# Fitting antibody loops to a glutaredoxin domain-containing protein

The site on this glutaredoxin domain-containing protein posed a mixed chemical problem: acidic side chains, which are costly to strip of water, lay among hydrophobic ones that favor burial.

Target: MKAVVYSKDACPFCVKAINLLNEKNADIEIIKIGVDISKEDMVARIQEQAGVEVQTVPQIFLDEVYIGGFTDLDAYFDKEGALSIDLSDMTL

Starting antibody Fv: VH: EVQLVQSGAEVKKPGASVKVSCKASGYTFTKYSIHWVRQAPGQGLEWIGGISLKYDATIYRRKFQGRVTMTADTSTSTVYMELSSLRSEDTAVYYCARFYYNYFDYWGQGTLVTVSS VL: DVQVTQSPSSLSASVGDRVTITCRSSQSFNYGYFGDRFSWYLHKPGKAPQLLIYEASTRASGVPDRFSGSGSGTDFTLTISSLQPEDFATYYCMQAGDESATFGQGTKVEIK

Folding the sequences together gives this model.
């Protein structure tokens, strides 16, 4: 399972996402905002790939399928135990 | 069987605070979040906020920011909602509800809070 | 802020009638693996609300198949194909947002 994670430094939910993906033995590619890509280019890339406008990190793809932020990733792996509030917009 | 059992009715004066409890059973308490929704007389349902036990995080509707605090006690599987600086328009039935990702699947029986002079 | 407009605010119907309730959300929350983050609830006085439909069209466990949800994006519909005596209640839709949950104003279904 290949994961792509848009991330930045000092991002607690980015850390949680990467830890969860490691726990699931994913092959993780990390794309850092301000190092590998601009925020504007991340937004444009996700709009093109998934048809949604998102401004926050983390943003996660699994095997080229757009999943969303950390709470969406957690729901994907644990459909009964997911966090009920999507905090992806609040993760900076 | 999932159950959410709330504390009893409260009568308060304007300016006071109220703390309502919600005891959960029948599931892994720390795996879900608990939210609070109220209904004032003659009105619809209004979301107040929620607490995620899994991520130790809270979110409050902006209208209630600064007046509401949600806490949890994992040893008793209980969530608390405290609403301060009460006004007459805070008179409502307060529900706790288990929230799974994007919907409320189980609800408490409700707690009537009456705020009157 | 997410706004949800529900209509009608009330209706009168007879047992056996087909009932349709609509909601419109100011924003779409249809992304990621799970689709639309939209749900429907039944509420009777003195009782807790009860989940009927989640993710726009999925019936909750134990909900009769006369209840169906449809729509996507910003426009959603609850249909009761043949109204039963126990279905006289107030119905609420809800949009789960990124940082919020917003209920429609409610639709009171009354016996004619």
């Amino acid at each position: 399972m290949k994961a792509v994670v848009y991330s930045k430094d000092a991002c607690p939910f980015c850390v949680k996402a990467i830890n969860l993906l490691n726990e699931k033995n994913a092959d993780i590619e990390i794309i850092k905002i301000g190092v590998d890509i601009s925020k504007e280019d991340m937004v444009a890339r996700i709009q093109e790939q998934a048809g949604v406008e998102v401004q926050t990190v983390p943003q996660i793809f699994l095997d080229e399928v757009y999943i969303g932020g950390f709470t969406d990733l957690d729901a994907y792996f644990d459909k009964e135990g997911a966090l009920s509030i999507d905090l992806s917009d609040m993760t900076l | 069987e999932v159950q959410l059992v709330q504390s009893g009715a409260e009568v308060k004066k304007p300016g006071a605070s109220v703390k309502v409890s919600c005891k959960a059973s029948g599931y892994t308490f720390t795996k879900y979040s608990i939210h609070w929704v109220r209904q004032a007389p003659g009105q619809g349902l209004e979301w107040i906020g929620g607490i995620s036990l899994k991520y130790d995080a809270t979110i409050y509707r902006r209208k209630f920011q600064g007046r509401v605090t949600m806490t949890a006690d994992t040893s008793t599987s209980t969530v608390y909602m405290e609403l301060s600086s009460l006004r007459s328009e805070d008179t409502a039935v307060y529900y706790c509800a288990r929230f799974y990702y994007n919907y409320f699947d189980y609800w408490g029986q409700g707690t009537l809070v009456t705020v009157s002079s | 802020d997410v706004q949800v407009t529900q209509s009608p605010s009330s209706l009168s119907a007879s047992v056996g009638d087909r009932v349709t309730i609509t909601c419109r959300s100011s924003q779409s929350f249809n992304y990621g693996y799970f689709g639309d983050r939209f749900s429907w609830y039944l509420h009777k006085p003195g009782k807790a609300p009860q989940l009927l439909i989640y993710e726009a069209s999925t019936r909750a466990s134990g909900v009769p198949d006369r209840f169906s949800g449809s729509g996507s994006g910003t426009d959603f519909t609850l249909t009761i194909s043949s109204l039963q005596p126990e279905d006289f209640a107030t119905y609420y839709c809800m949009q789960a947002g990124d940082e919020s949950a917003t209920f429609g104003q409610g639709t009171k279904v009354e016996i004619k």

All structures and binding outcomes here were computed, not measured. Antibody residues are marked HC (heavy chain) or LC (light chain), unmarked residues are the target's, and numbering is sequential along each chain. Each round modified the incumbent, the best design so far.

## Round 1: LC glycine 97 to tyrosine, LC aspartate 98 to tyrosine

The starting antibody could not be placed reliably, so these CDR-L3 residues had no assignable contacts. The substitutions probably made no difference to predicted binding and were dropped. LC Tyr98 touched Val54 and hydrogen-bonded to the Glu53 backbone, while LC Tyr97 found no lasting partner.

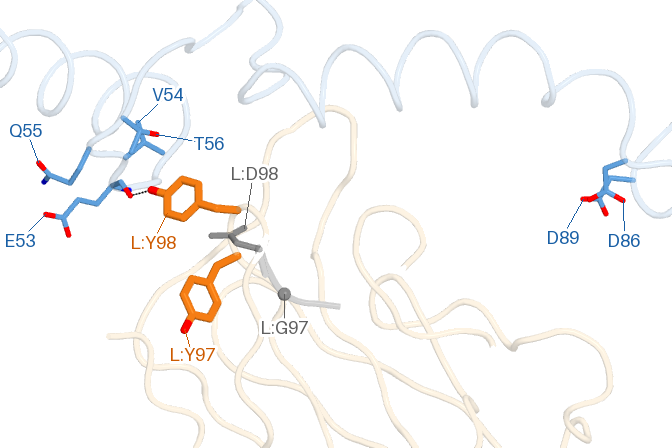
LC glycine 97 and aspartate 98 to tyrosine near Glu53 and Val54, with old side chains gray, new ones orange and target residues blue. Here and below, any dashes link polar atoms that lie close in one sampled model; a bond that most other predictions lack is treated as absent in the text.

## Round 2: HC glycine 50 to glutamate, LC tyrosine 33 to leucine

These positions, in CDR-H2 and CDR-L1, also lacked known partners. Set against the incumbent, the variant was predicted to bind less well. Its placement remained uncertain, leaving no structural explanation.

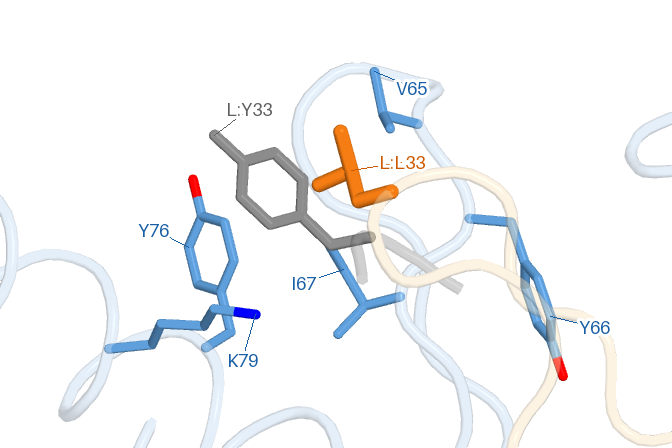
LC tyrosine 33 to leucine, with Tyr66, Ile67 and Tyr76.

## Round 3: HC tyrosine 100 to histidine, LC glutamate 99 to isoleucine

What these CDR-H3 and CDR-L3 residues originally touched was likewise unresolved. With both substitutions, the modelled interaction was greatly reinforced, and the variant became the incumbent.

HC His100 only grazed Ala82, and LC Ile99 brushed Gln55, Thr56, Ile85 and Asp86. Such light contacts explained little. Removing a carboxylate near Asp86 may have helped, but neither substitution was tested alone.

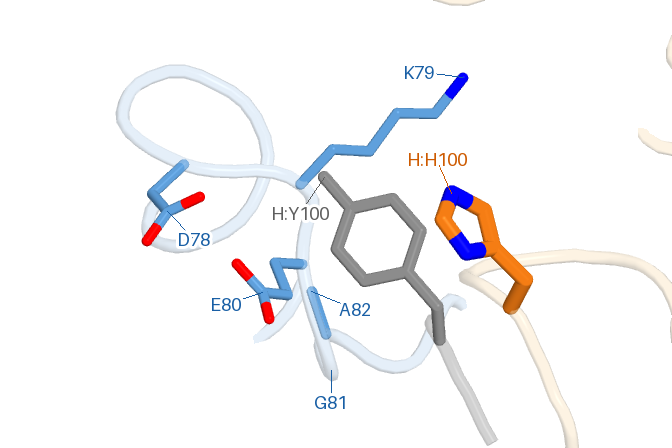
HC tyrosine 100 to histidine, beside the loop from Asp78 to Ala82.

## Round 4: HC lysine 31 to arginine, LC aspartate 98 to glutamine

HC Lys31, in CDR-H1, formed a salt bridge with Glu80. LC Asp98 hydrogen-bonded to the backbones of Gln55 and Asp86, close to the latter's negative charge. The variant gained predicted affinity, and both substitutions were kept.

In a shifted pose, HC Arg31 and HC Lys54 paired with Asp78. LC Gln98 retained the Gln55 bond, rested against Val54 and hydrogen-bonded to Gln59 and Tyr66. A neutral amide plausibly relieved repulsion while adding a donor, though the credit could not be divided.

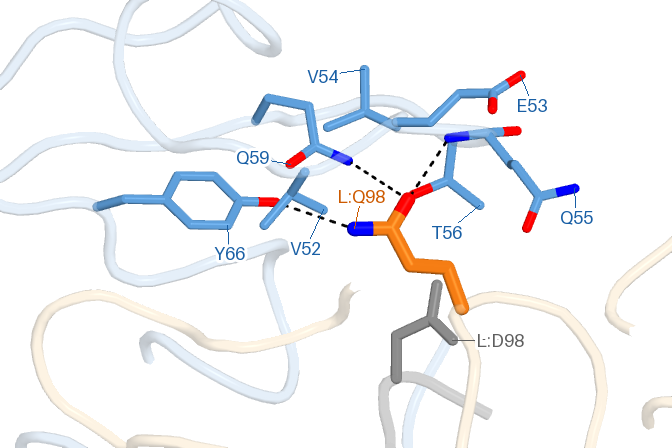
LC aspartate 98 to glutamine, with Val54, Gln55, Gln59 and Tyr66.

## Round 5: LC phenylalanine 29 to tyrosine, LC glutamine 98 to glutamate

LC Phe29, in CDR-L1, lay against Val52, while LC Gln98 bonded to Gln55, Gln59 and Tyr66. As a result of the substitutions, much predicted affinity was lost.

The pose moved, LC Tyr29 only skimmed Val52 and Glu53, and LC Glu98 bonded to Thr56 but no longer to Tyr66. The restored charge, the added hydroxyl or both could have been responsible.

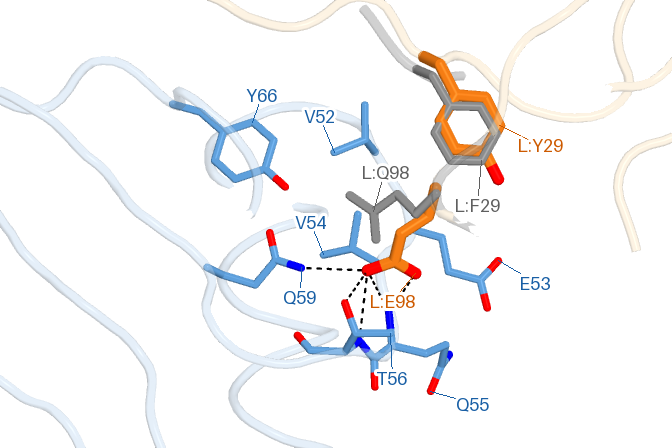
LC phenylalanine 29 to tyrosine and LC glutamine 98 to glutamate, with Val52, Thr56 and Gln59.

## Round 6: LC arginine 37 to leucine

This CDR-L1 arginine formed a salt bridge with Asp72. Leucine was predicted to impair binding severely. It scarcely reached Ser84, and the HC Lys54 bridge to Asp78 and LC Tyr33 backbone bond to Tyr66 also disappeared. The positive charge probably helped seat the antibody on this acidic surface.

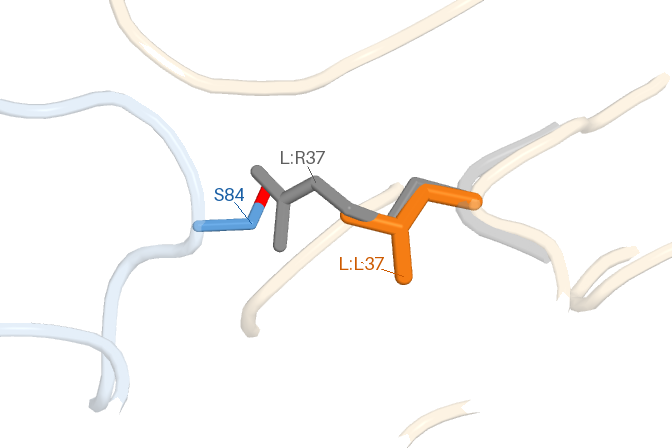
LC arginine 37 to leucine near Ser84, with the old binder superimposed on the new pose.

## Round 7: LC tyrosine 31 to leucine

This CDR-L1 ring nestled against Val52, Tyr66, Gly68 and Asp72. Compared with the incumbent, the variant's computed binding was far inferior. Leucine retained only Tyr66, and LC Gln98 lost its bond to Gln59, suggesting that a shorter, branched side chain could not span the patch.

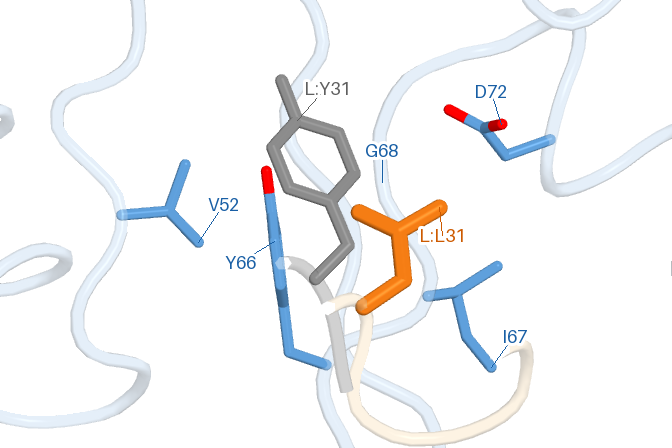
LC tyrosine 31 to leucine, with Val52, Tyr66, Gly68 and Asp72.

## Round 8: HC isoleucine 51 to asparagine, LC tyrosine 33 to serine

HC Ile51, in CDR-H2, had no persistent target contact, whereas LC Tyr33 leaned on Ile67 and Tyr76 and shared a backbone hydrogen bond with Tyr66. Owing to the substitutions, the modelled interaction was badly undermined.

The pose shifted, LC Ser33 merely brushed Tyr76, and HC Asn51 remained unengaged. Losing the ring seemed the likelier cause, although an effect within the HC could not be excluded.

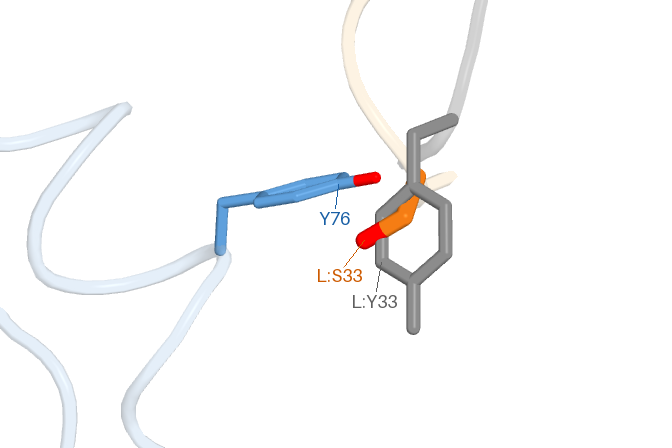
LC tyrosine 33 to serine near Tyr76, with the old binder superimposed on the new pose.

## Round 9: LC alanine 96 to valine

This CDR-L3 alanine made no consistent contact with the target. The valine variant gained predicted affinity and became the incumbent. LC Val96 reached Ile85, probably burying more hydrophobic surface. The LC Arg37 bridge to Asp72 was lost, so that particular pairing appeared dispensable.

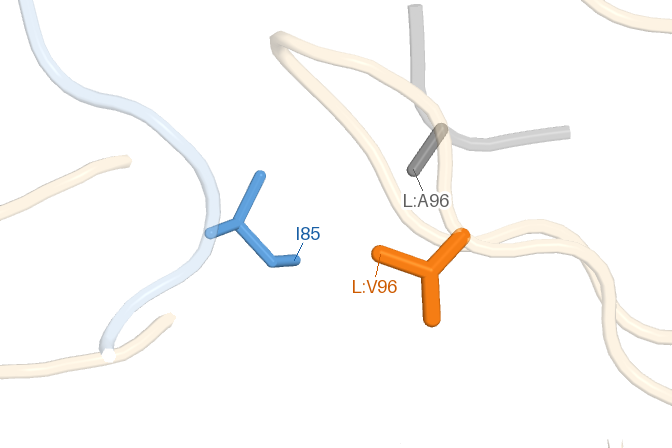
LC alanine 96 to valine, beside Ile85.

## Round 10: HC tyrosine 32 to asparagine, LC phenylalanine 34 to arginine

HC Tyr32, in CDR-H1, touched Ala82, and LC Phe34, in CDR-L1, covered the helical residues Asp72, Ala75 and Tyr76. With the two replaced, computed affinity fell steeply.

HC Asn32 hardly met Ala82, and LC Arg34 found no stable partner despite the nearby acid. Lost aromatic packing at either position could account for this.

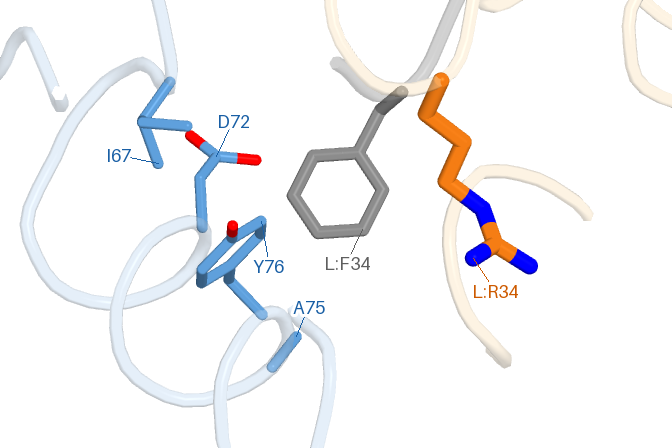
LC phenylalanine 34 to arginine, with Asp72, Ala75 and Tyr76.

## Round 11: LC glutamine 98 to tryptophan

The glutamine touched Val54 and hydrogen-bonded to Gln59, Tyr66 and the backbones of Gln55 and Asp86. Tryptophan was expected to impair binding greatly.

It lay against Val54, Gln55 and Gln59 but traded those bonds for one to the Glu53 backbone. LC Phe29 and LC Tyr33 also lost contacts, suggesting that its bulk disturbed CDR-L1.

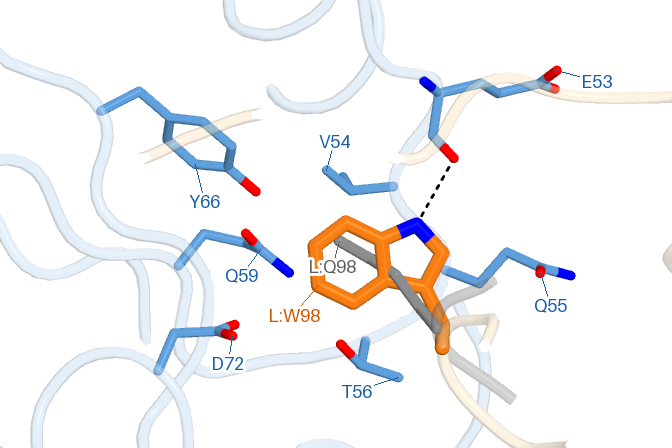
LC glutamine 98 to tryptophan, with Glu53, Val54, Gln55 and Gln59.

## Round 12: HC phenylalanine 99 to threonine, LC tyrosine 31 to phenylalanine

HC Phe99, in CDR-H3, lay along Leu83, Ser84 and Ile85, while LC Tyr31 still met Val52, Tyr66, Gly68 and Asp72. Against the incumbent, predicted binding proved much poorer.

HC Thr99 only grazed Leu83, and LC Phe31 lost Gly68 and Asp72. Both the HC ring and the LC hydroxyl may have mattered, but their effects were not separated.

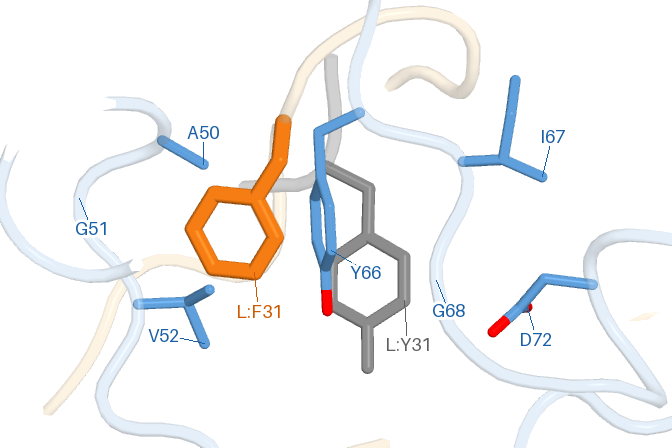
LC tyrosine 31 to phenylalanine, with Val52, Tyr66, Gly68 and Asp72.

## Round 13: LC tyrosine 31 to aspartate, LC glycine 32 to glutamine

Beside LC Tyr31 and its patch, LC Gly32 made a backbone hydrogen bond with Tyr66. Due to the substitutions, the computed interaction was severely weakened.

In an altered pose, LC Asp31 gave up the ring's packing and sat near Asp72, while LC Gln32 touched Val65 without the Tyr66 bond. Charge repulsion and the loss of glycine's backbone freedom were both plausible contributors.

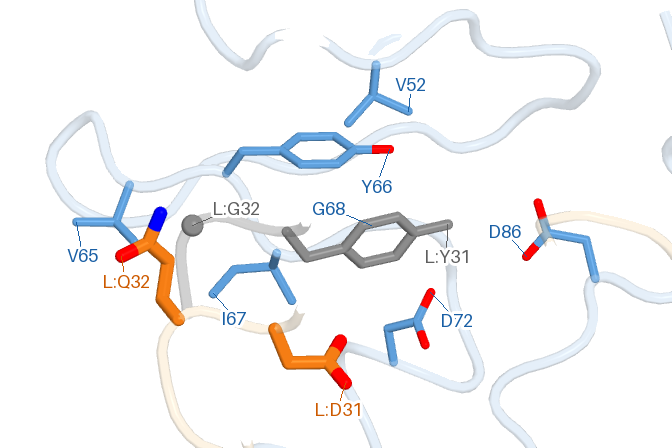
LC tyrosine 31 to aspartate and LC glycine 32 to glutamine, with Val65, Tyr66 and Asp72.

## Round 14: LC phenylalanine 34 to glycine

This substitution removed the ring covering Asp72, Ala75 and Tyr76. The variant lost much of its predicted affinity. Glycine made no lasting contact, and neighboring LC Tyr33 lost its Tyr66 bond, as in round 10. The ring probably both covered the helix and steadied CDR-L1.

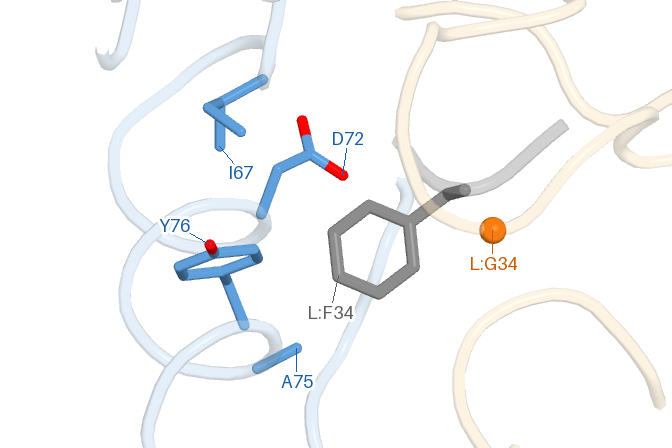
LC phenylalanine 34 to glycine, with Asp72, Ala75 and Tyr76.

## Round 15: LC glutamine 98 to serine

The incumbent's glutamine still linked Val54, Gln55, Gln59, Tyr66 and Asp86. As a result of the substitution, predicted affinity dropped sharply. Serine only skimmed Gln55, Ile85 and Asp86, apparently too short to sustain the hydrogen bonds.

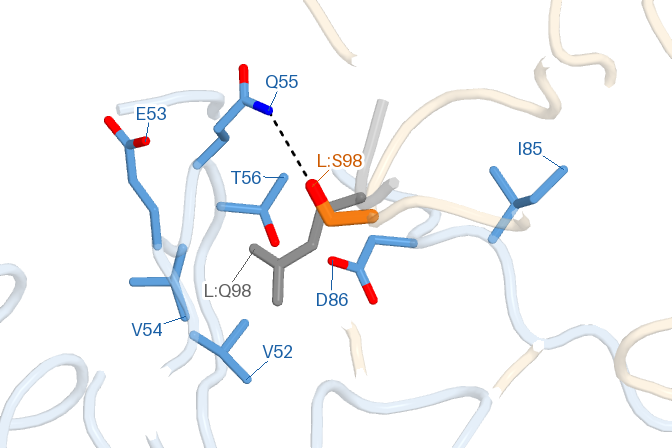
LC glutamine 98 to serine, with Gln55, Ile85 and Asp86.

## The resulting design

The round 9 variant was best overall, with a confidently modelled interface and far better predicted binding than the start. It carried HC Arg31 and HC His100, together with LC Val96, LC Gln98 and LC Ile99.

Final antibody Fv: VH: EVQLVQSGAEVKKPGASVKVSCKASGYTFTRYSIHWVRQAPGQGLEWIGGISLKYDATIYRRKFQGRVTMTADTSTSTVYMELSSLRSEDTAVYYCARFHYNYFDYWGQGTLVTVSS VL: DVQVTQSPSSLSASVGDRVTITCRSSQSFNYGYFGDRFSWYLHKPGKAPQLLIYEASTRASGVPDRFSGSGSGTDFTLTISSLQPEDFATYYCMQVGQISATFGQGTKVEIK

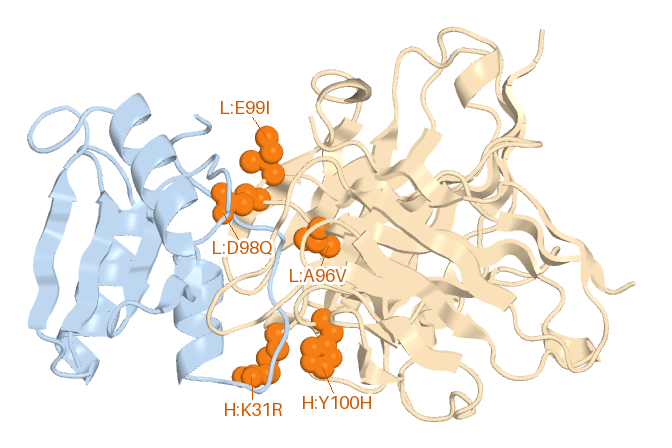
The final complex, with the target pale blue, the binder pale orange and substituted side chains as orange spheres.

## What this target wants

The predictions favored an aromatic CDR-L1, with LC Tyr31, LC Tyr33 and LC Phe34 spread over the strand and helix from Tyr66 to Tyr76, and LC Gly32 bonded to the Tyr66 backbone. At LC 98 they favored glutamine, neutral and long enough to reach Gln59 and Tyr66.

Ile85 suited hydrophobic neighbors: LC Val96 joined HC Phe99, HC Trp47 and HC His35 around it. The target's acids were met by positive charges, with HC Arg31 at Asp78, HC Lys54 at Asp74 and Asp78, and LC Arg37 at Asp86. HC Tyr55 covered Phe13, Phe70 and Thr71, though its contribution was never tested.

The predictions argued against stripping the contacting rings, replacing LC Arg37 with a hydrophobe, placing carboxylates at LC 31 or LC 98, and exchanging LC Gln98 for something much bulkier or shorter.